User: A tryptophan stands out in the helical binding site of my target, a sigma-70 family RNA polymerase sigma factor from Pedobacter.

Target sequence: MAAYRKYTDQEILLLAREDREKAFDIAFNQYWPVLYHHAFKKVQSKDLAKDIVQDVFIKMWDNISKLAEQDSLLPYLYTVLRNNTLKQFEKDNVRLKYAMNRVTYQDDFEVTSHHLLISKELQAIIDDEMSRMPARMKEIYELKKEQNFSIKQIAEQLGLSEQTVKNQLHTASNRLKERIKVYDPGLISVALMVSGLYGYVN

Starting minibinder: MSEREIEELNDFFDLDEEELRFLRRYARNGLDFTLVLAEYFREQLSEEDEELFKETKRSVRQYKRGRYGRYGRRR

How do they meet?

Reply: That tryptophan, target W32, lies against binder L45, L52, F53 and T56. The binder's third and fourth helices supply much of the interface, while its first reaches target Y78. All structures and binding effects here are model predictions, and experiments might show something different.

User: Does L35A/L52A strengthen or weaken the complex with the target?

Reply: It is predicted to weaken it. Binder position 35, in helix 3, loses target Y7 but keeps K6. Position 52, in helix 4, loses target Y36 and K46 but keeps W32 and K50. The binder shifts and its E55 gains a salt bridge to target K50, apparently too little to offset the shortened side chains. The start remains the running best.

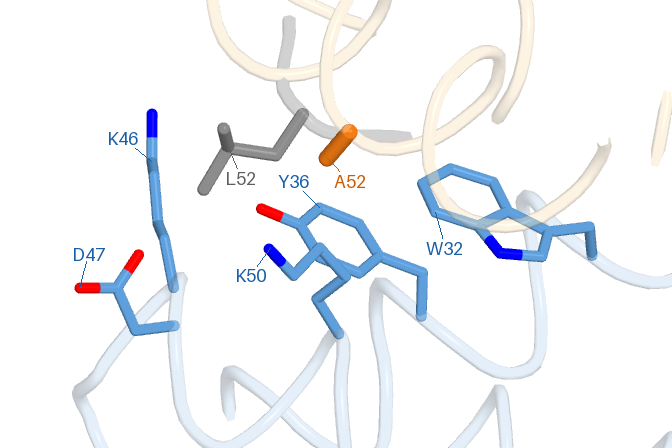
L52A beside target W32, Y36, K46 and K50, with the old side chain gray, the new one orange and target residues blue. Only one of the repeated predictions is pictured each time, with dashes for its possible hydrogen bonds; only those that persist from model to model count as bonds in the text.

User: Should I prioritize F22Y/L35A/F41L when choosing which binders to make?

Reply: No, predicted binding falls sharply, and no reliable bound arrangement emerges. Binder F22 has no stable contact to lose, but L35 meets target K6 and Y7, and F41, also in helix 3, covers target P33, V34 and H37. Shrinking both may remove too much contact surface.

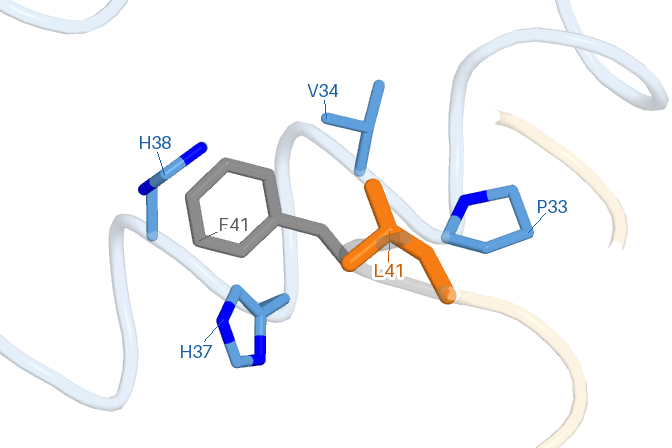
F41L beside target P33, V34, H37 and H38.

User: Would you keep the F13S/T34M/V36M variant or drop it?

Reply: Drop it; modelled binding suffers greatly, and the binder's placement becomes uncertain. In the running best, F13 in helix 1 nestles among target H38, K42, Y78 and L81, while binder T34 meets target Y31 and L74. Binder V36 has no regular partner. Lost aromatic surface or crowding at 34 could each be responsible.

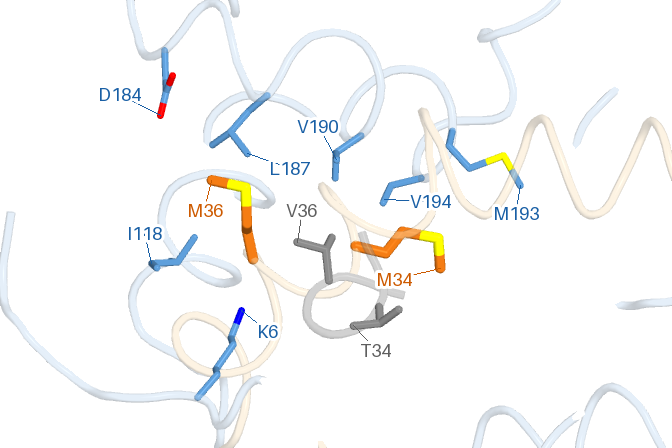
T34M and V36M laid onto the earlier pose, with target residues including K6, L187, V190 and M193.

User: Relative to the running best, would D14Q/R25N/R74Y be expected to raise or lower binding?

Reply: Neither; it would likely stay about the same. Binder loop residue D14 only grazes target K41 and K42, and glutamine there holds no lasting contact. Binder positions 25 and 74 are unengaged before and after, which may explain the indifference despite a shifted pose. The start stays.

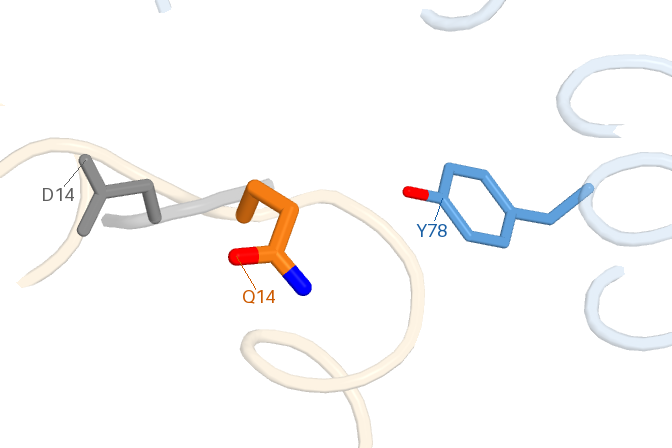
D14Q with target Y78, the old binder laid onto the new pose.

User: True or false: F13T/F41H/V60L would boost the binder's affinity.

Reply: True, predicted affinity goes up, making this the running best. In binder helix 4, V60 reaches only target F24, whereas leucine also reaches F28, Q54, F57 and I58. Binder H41 keeps the phenylalanine's partners, and T13 retains only target Y78. As the pose shifts, binder D16 gains a hydrogen bond to target H37, and binder T56 leaves target W32. Better filling of the largely hydrophobic patch by leucine is a plausible cause, though no replacement is isolated.

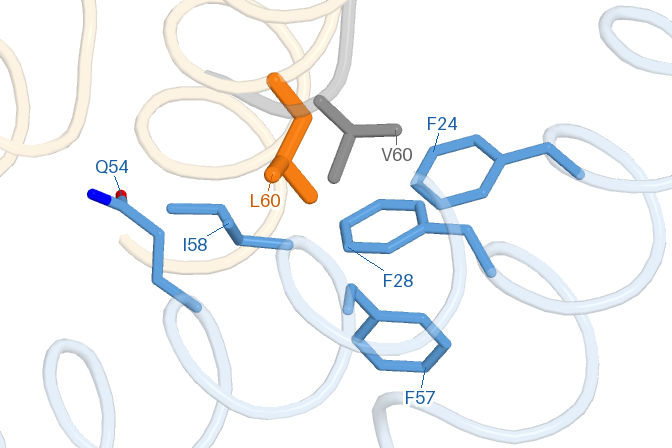
V60L among target F24, F28, Q54, F57 and I58, the old binder laid onto the new pose.

User: If the running best acquires F12Y/L37K/L60V, which direction would binding move?

Reply: Far downward, most likely, with no dependable pose. Returning to valine presumably gives up binder L60's wider reach, and L37K puts a charge where leucine touches the nonpolar target V34. Binder F12 has a backbone hydrogen bond with target R82, which says little about tyrosine's effect.

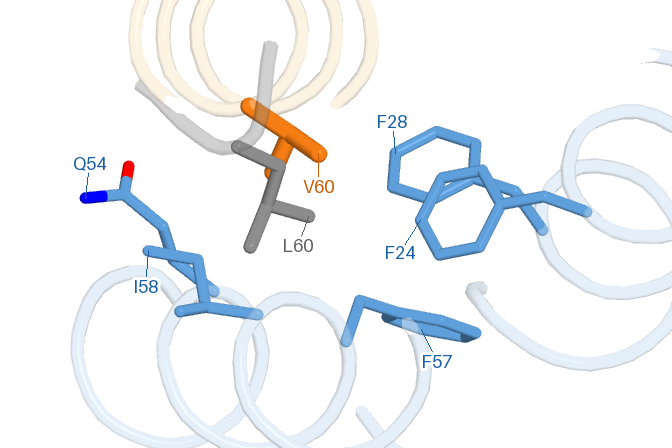
L60V among target F24, F28, Q54, F57 and I58.

User: Does L52F/S59E/L60V strengthen or weaken the complex?

Reply: It weakens the modelled complex severely, leaving its geometry unresolved. All these replacements sit in binder helix 4. Position 60 again loses its leucine, position 52 brings a rigid ring beside target W32 and Y36, and a charge replaces binder S59, which only skims target Q54. The shorter valine is a reasonable suspect, but its companions may contribute.

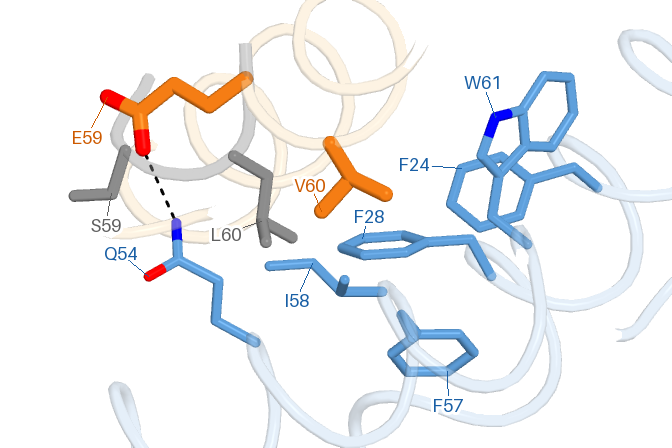
L60V and S59E with target F24, F28, Q54, F57, I58 and W61.

User: Should I prioritize F12I/L52W/K64M?

Reply: No, deprioritize it; computed binding falls steeply, without a clear docking position. Binder K64, in helix 4, lays its hydrocarbon stem against target F24 and W61 and forms salt bridges with E21 and D25. Methionine can mimic the stem but lacks the charge. That may hurt, as may the bulky tryptophan at binder position 52 or the lost ring at 12.

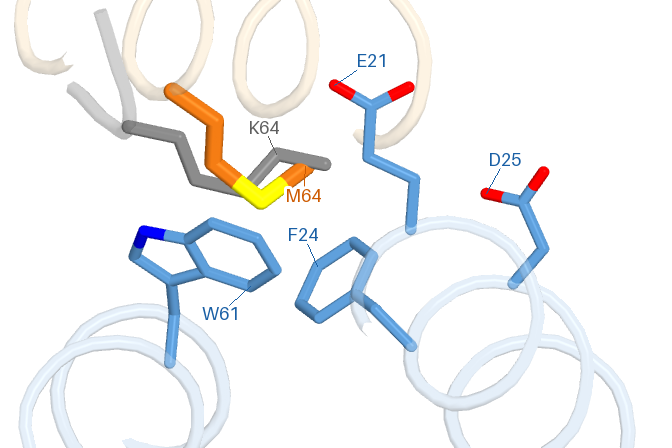
K64M beside target E21, F24, D25 and W61.

User: Would you keep D11E/D49T/L52Y or drop it?

Reply: Drop it; binding is expected to suffer badly, and the new contacts cannot be established. Binder D49, in helix 4, hydrogen-bonds to target Y36 and pairs with the charge of K46, so neutral threonine may cost an attraction just as the neighboring binder position 52 grows. Binder D11 has only a glancing contact with target R82 to lose.

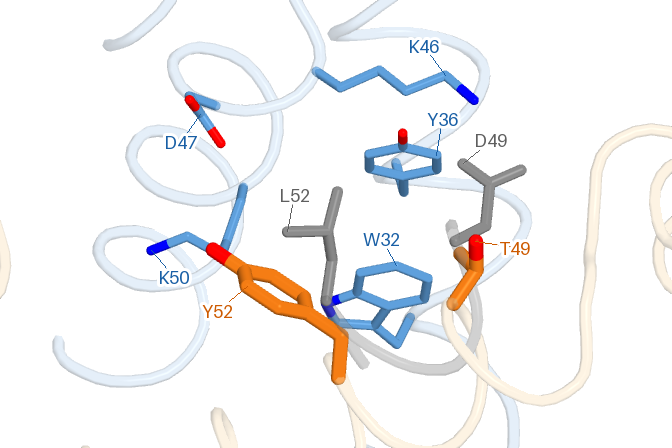
L52Y and D49T laid onto the earlier pose, beside target W32, Y36, K46 and K50.

User: Would E17H/A38W be expected to raise or lower binding?

Reply: Lower it, most likely. Binder position 17 has no steady partner either way. A38, in binder helix 3, fits against target Q30 and Y31, while tryptophan meets K6 and V34 instead. The binder moves, losing hydrogen bonds from its D16 and E19 to target H37 and H38, and its R42 leaves target P33. The large ring probably cannot fit where alanine sits.

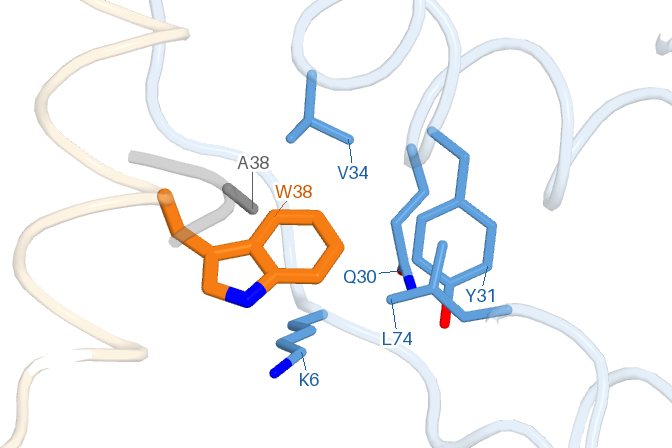
A38W with target K6, Q30, Y31 and V34, the old binder laid onto the new pose.

User: True or false: D32P/D49E/F53Q would boost affinity.

Reply: True, computed affinity rises, and this variant becomes the running best. Binder E49 stays against target Y36 but trades the aspartate's bonds to Y36 and K46 for a hydrogen bond to H37. Binder Q53 keeps target F28 and W32 while losing N29, and binder loop position 32 still just brushes target T8.

In the shifted pose, binder H41 replaces D16 as a hydrogen-bond partner of target H37, while binder R42 and L52 lose target P33 and K46, respectively. Glutamate's longer reach may help, but these mixed changes do not clearly explain the gain.

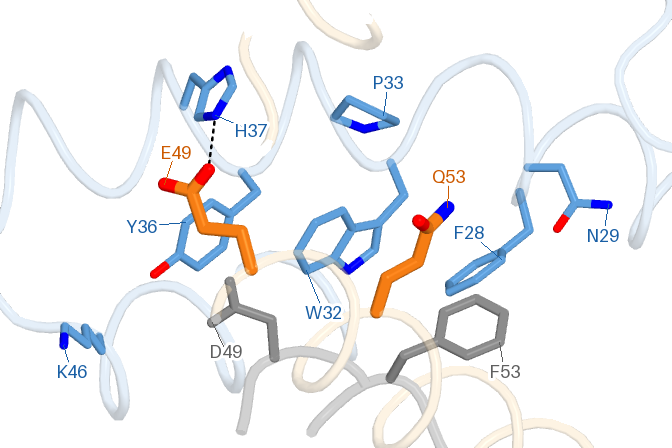
F53Q and D49E with target F28, N29, W32, Y36, H37 and K46.

User: Suppose the running best acquires L15F/D16H/Y63F. Which way would binding move?

Reply: Sharply downward, most likely, with no trustworthy structure for the complex. Binder loop residue D16 now forms a salt bridge with target K41, and binder Y63 rests on target I58 and W61 while hydrogen-bonding to D62. The replacements remove that negative charge and the tyrosine hydroxyl, plausibly costing both polar links. They also enlarge binder L15, which lightly touches target H38.

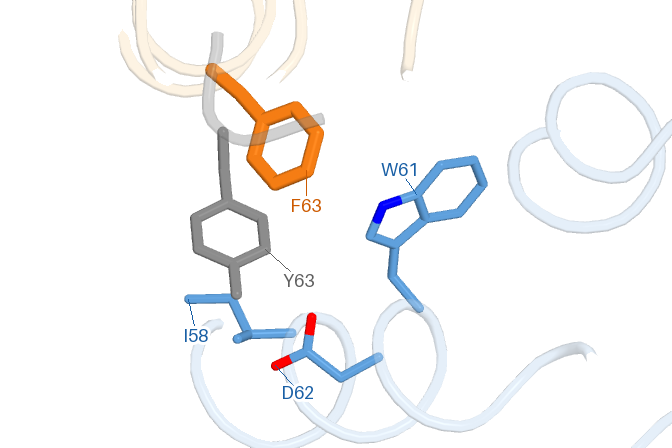
Y63F laid onto the earlier pose, beside target I58, W61 and D62.

User: Does E39D/R42M/L45N strengthen or weaken the complex?

Reply: It weakens it greatly in the prediction, and no convincing pose remains. Replacing binder R42 removes a like charge near target K6, but shortening binder E39 may strain its salt bridge to that lysine. Polar asparagine also seems a poor substitute for binder L45, a loop residue covering the rings of target W32 and P33.

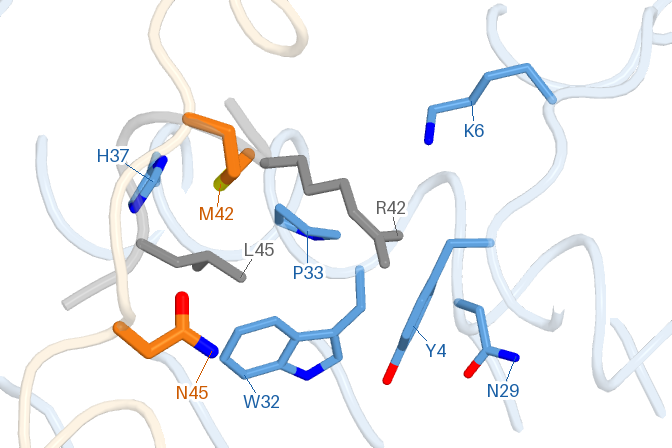
R42M and L45N laid onto the earlier pose, with target Y4, K6, W32 and P33.

User: Should I prioritize L35R/R42Q/L60M?

Reply: No, predicted binding drops a long way. Binder R35 keeps target K6 but loses Y7 and T8, and binder M60 keeps target F24, F57 and I58 but loses F28 and Q54. Binder Q42 sheds the charge near target K6 yet makes only faint contacts. The pose shifts, and the salt bridge from binder E39 disappears, as do the hydrogen bonds from binder H41 and E49 to target H37. Leucine's branched, nonpolar shape may suit both 35 and 60 better.

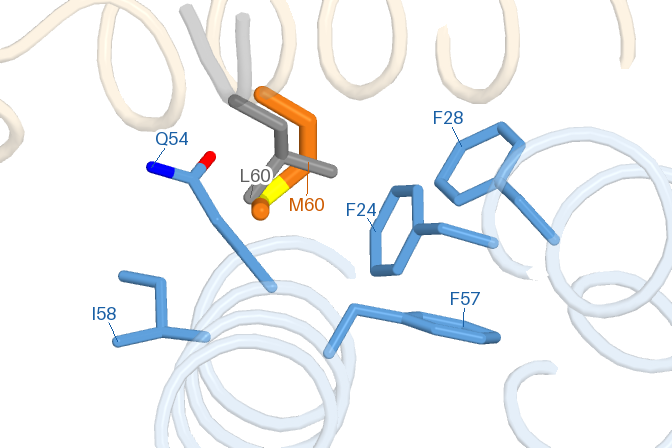
L60M among target F24, F28, Q54, F57 and I58.

User: Would you keep T13F/K64R or drop it?

Reply: Keep it as the running best; modelled binding improves. Binder T13 hydrogen-bonds to target R82, whereas the restored phenylalanine lies against target L74, P75 and Y78, with backbone hydrogen bonds to H38 and Y78. As the binder shifts, its F12 gains a backbone hydrogen bond with target R82, and its E19 loses packing against target H38.

Binder R64 preserves lysine's contacts with target E21, F24, D25 and W61. The contacts thus point toward position 13, suggesting that the earlier F13T variant gains despite its threonine, though arginine may contribute here.

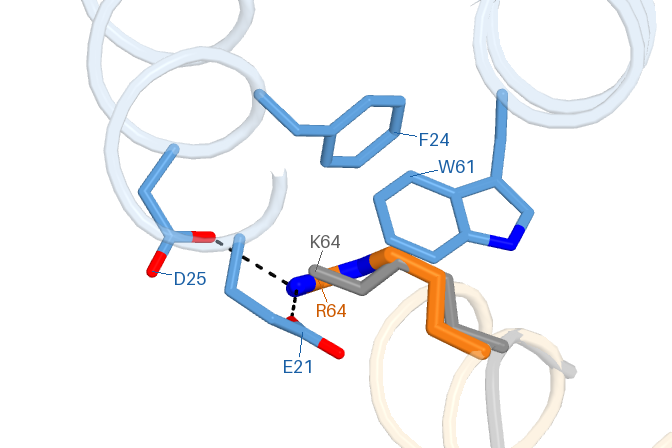
K64R beside target E21, F24, D25 and W61, the old binder laid onto the new pose.

User: Relative to the running best, would L15M/L45M/L52Y raise or lower binding?

Reply: Neither; predicted binding is about level, so the running best stays. Binder M15 grazes target H38 and K41, and binder M45 covers target W32 and P33, as the leucines do. Binder Y52 keeps target W32, Y36 and K50 and adds K46, while binder E49 picks up target W32. Tyrosine fits here, so size at 52 alone seems unlikely to explain the earlier losses with aromatic replacements.

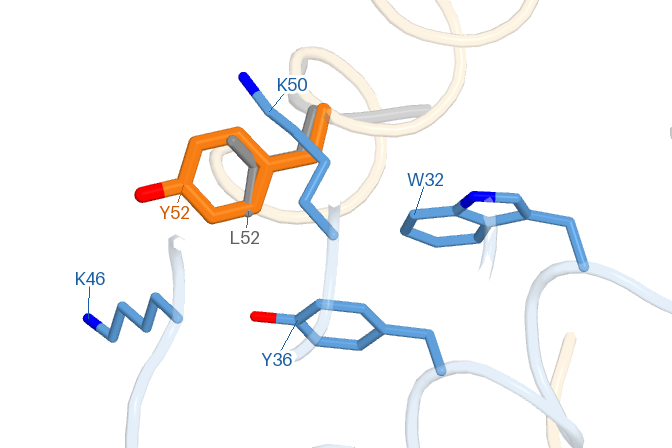
L52Y beside target W32, Y36, K46 and K50, the old binder laid onto the new pose.

User: Which design is best overall, and what does this target want?

Reply: The best carries D32P/F41H/D49E/F53Q/V60L/K64R, with F13 restored, and is predicted to bind far better than the start, with a confidently modelled interface.

Final sequence: MSEREIEELNDFFDLDEEELRFLRRYARNGLPFTLVLAEYHREQLSEEEEELQKETKRSLRQYRRGRYGRYGRRR

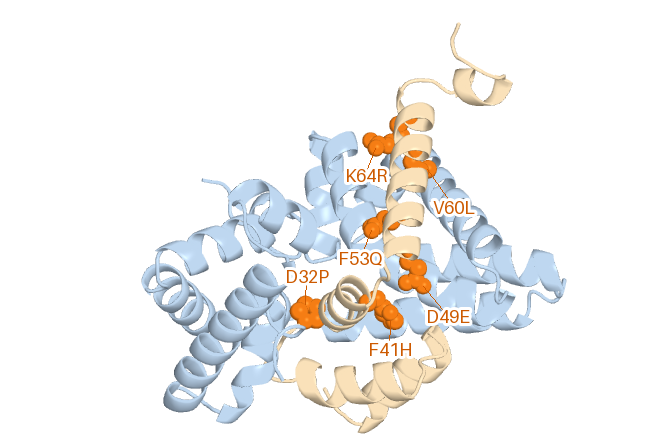
The whole final complex, with the target pale blue, the binder pale orange and side chains that differ from the start as orange spheres.

Because replacements come in groups, preferences at single positions are inferences. Along binder helix 4, the predictions favor leucine at 60 against target F24, F28, F57 and I58, tyrosine at 63 bonding to target D62, and a long positive side chain at 64 beside target E21 and D25. Around target W32 and Y36, they accept binder leucine or methionine at 45, leucine or, in some settings, tyrosine at 52, an acidic residue at 49 and glutamine at 53.

Elsewhere on the binder, they favor phenylalanine at 13 against target Y78, leucine at 35 and glutamate at 39 near target K6, alanine at 38 against target Q30 and Y31, and aspartate at 16 and a ring at 41 near target H37. They argue against bulk at 38, valine or methionine at 60, trimming leucines 35 and 52 to alanine, polar replacements at 37 and 45, and removing the charges or hydroxyl that pair with the target.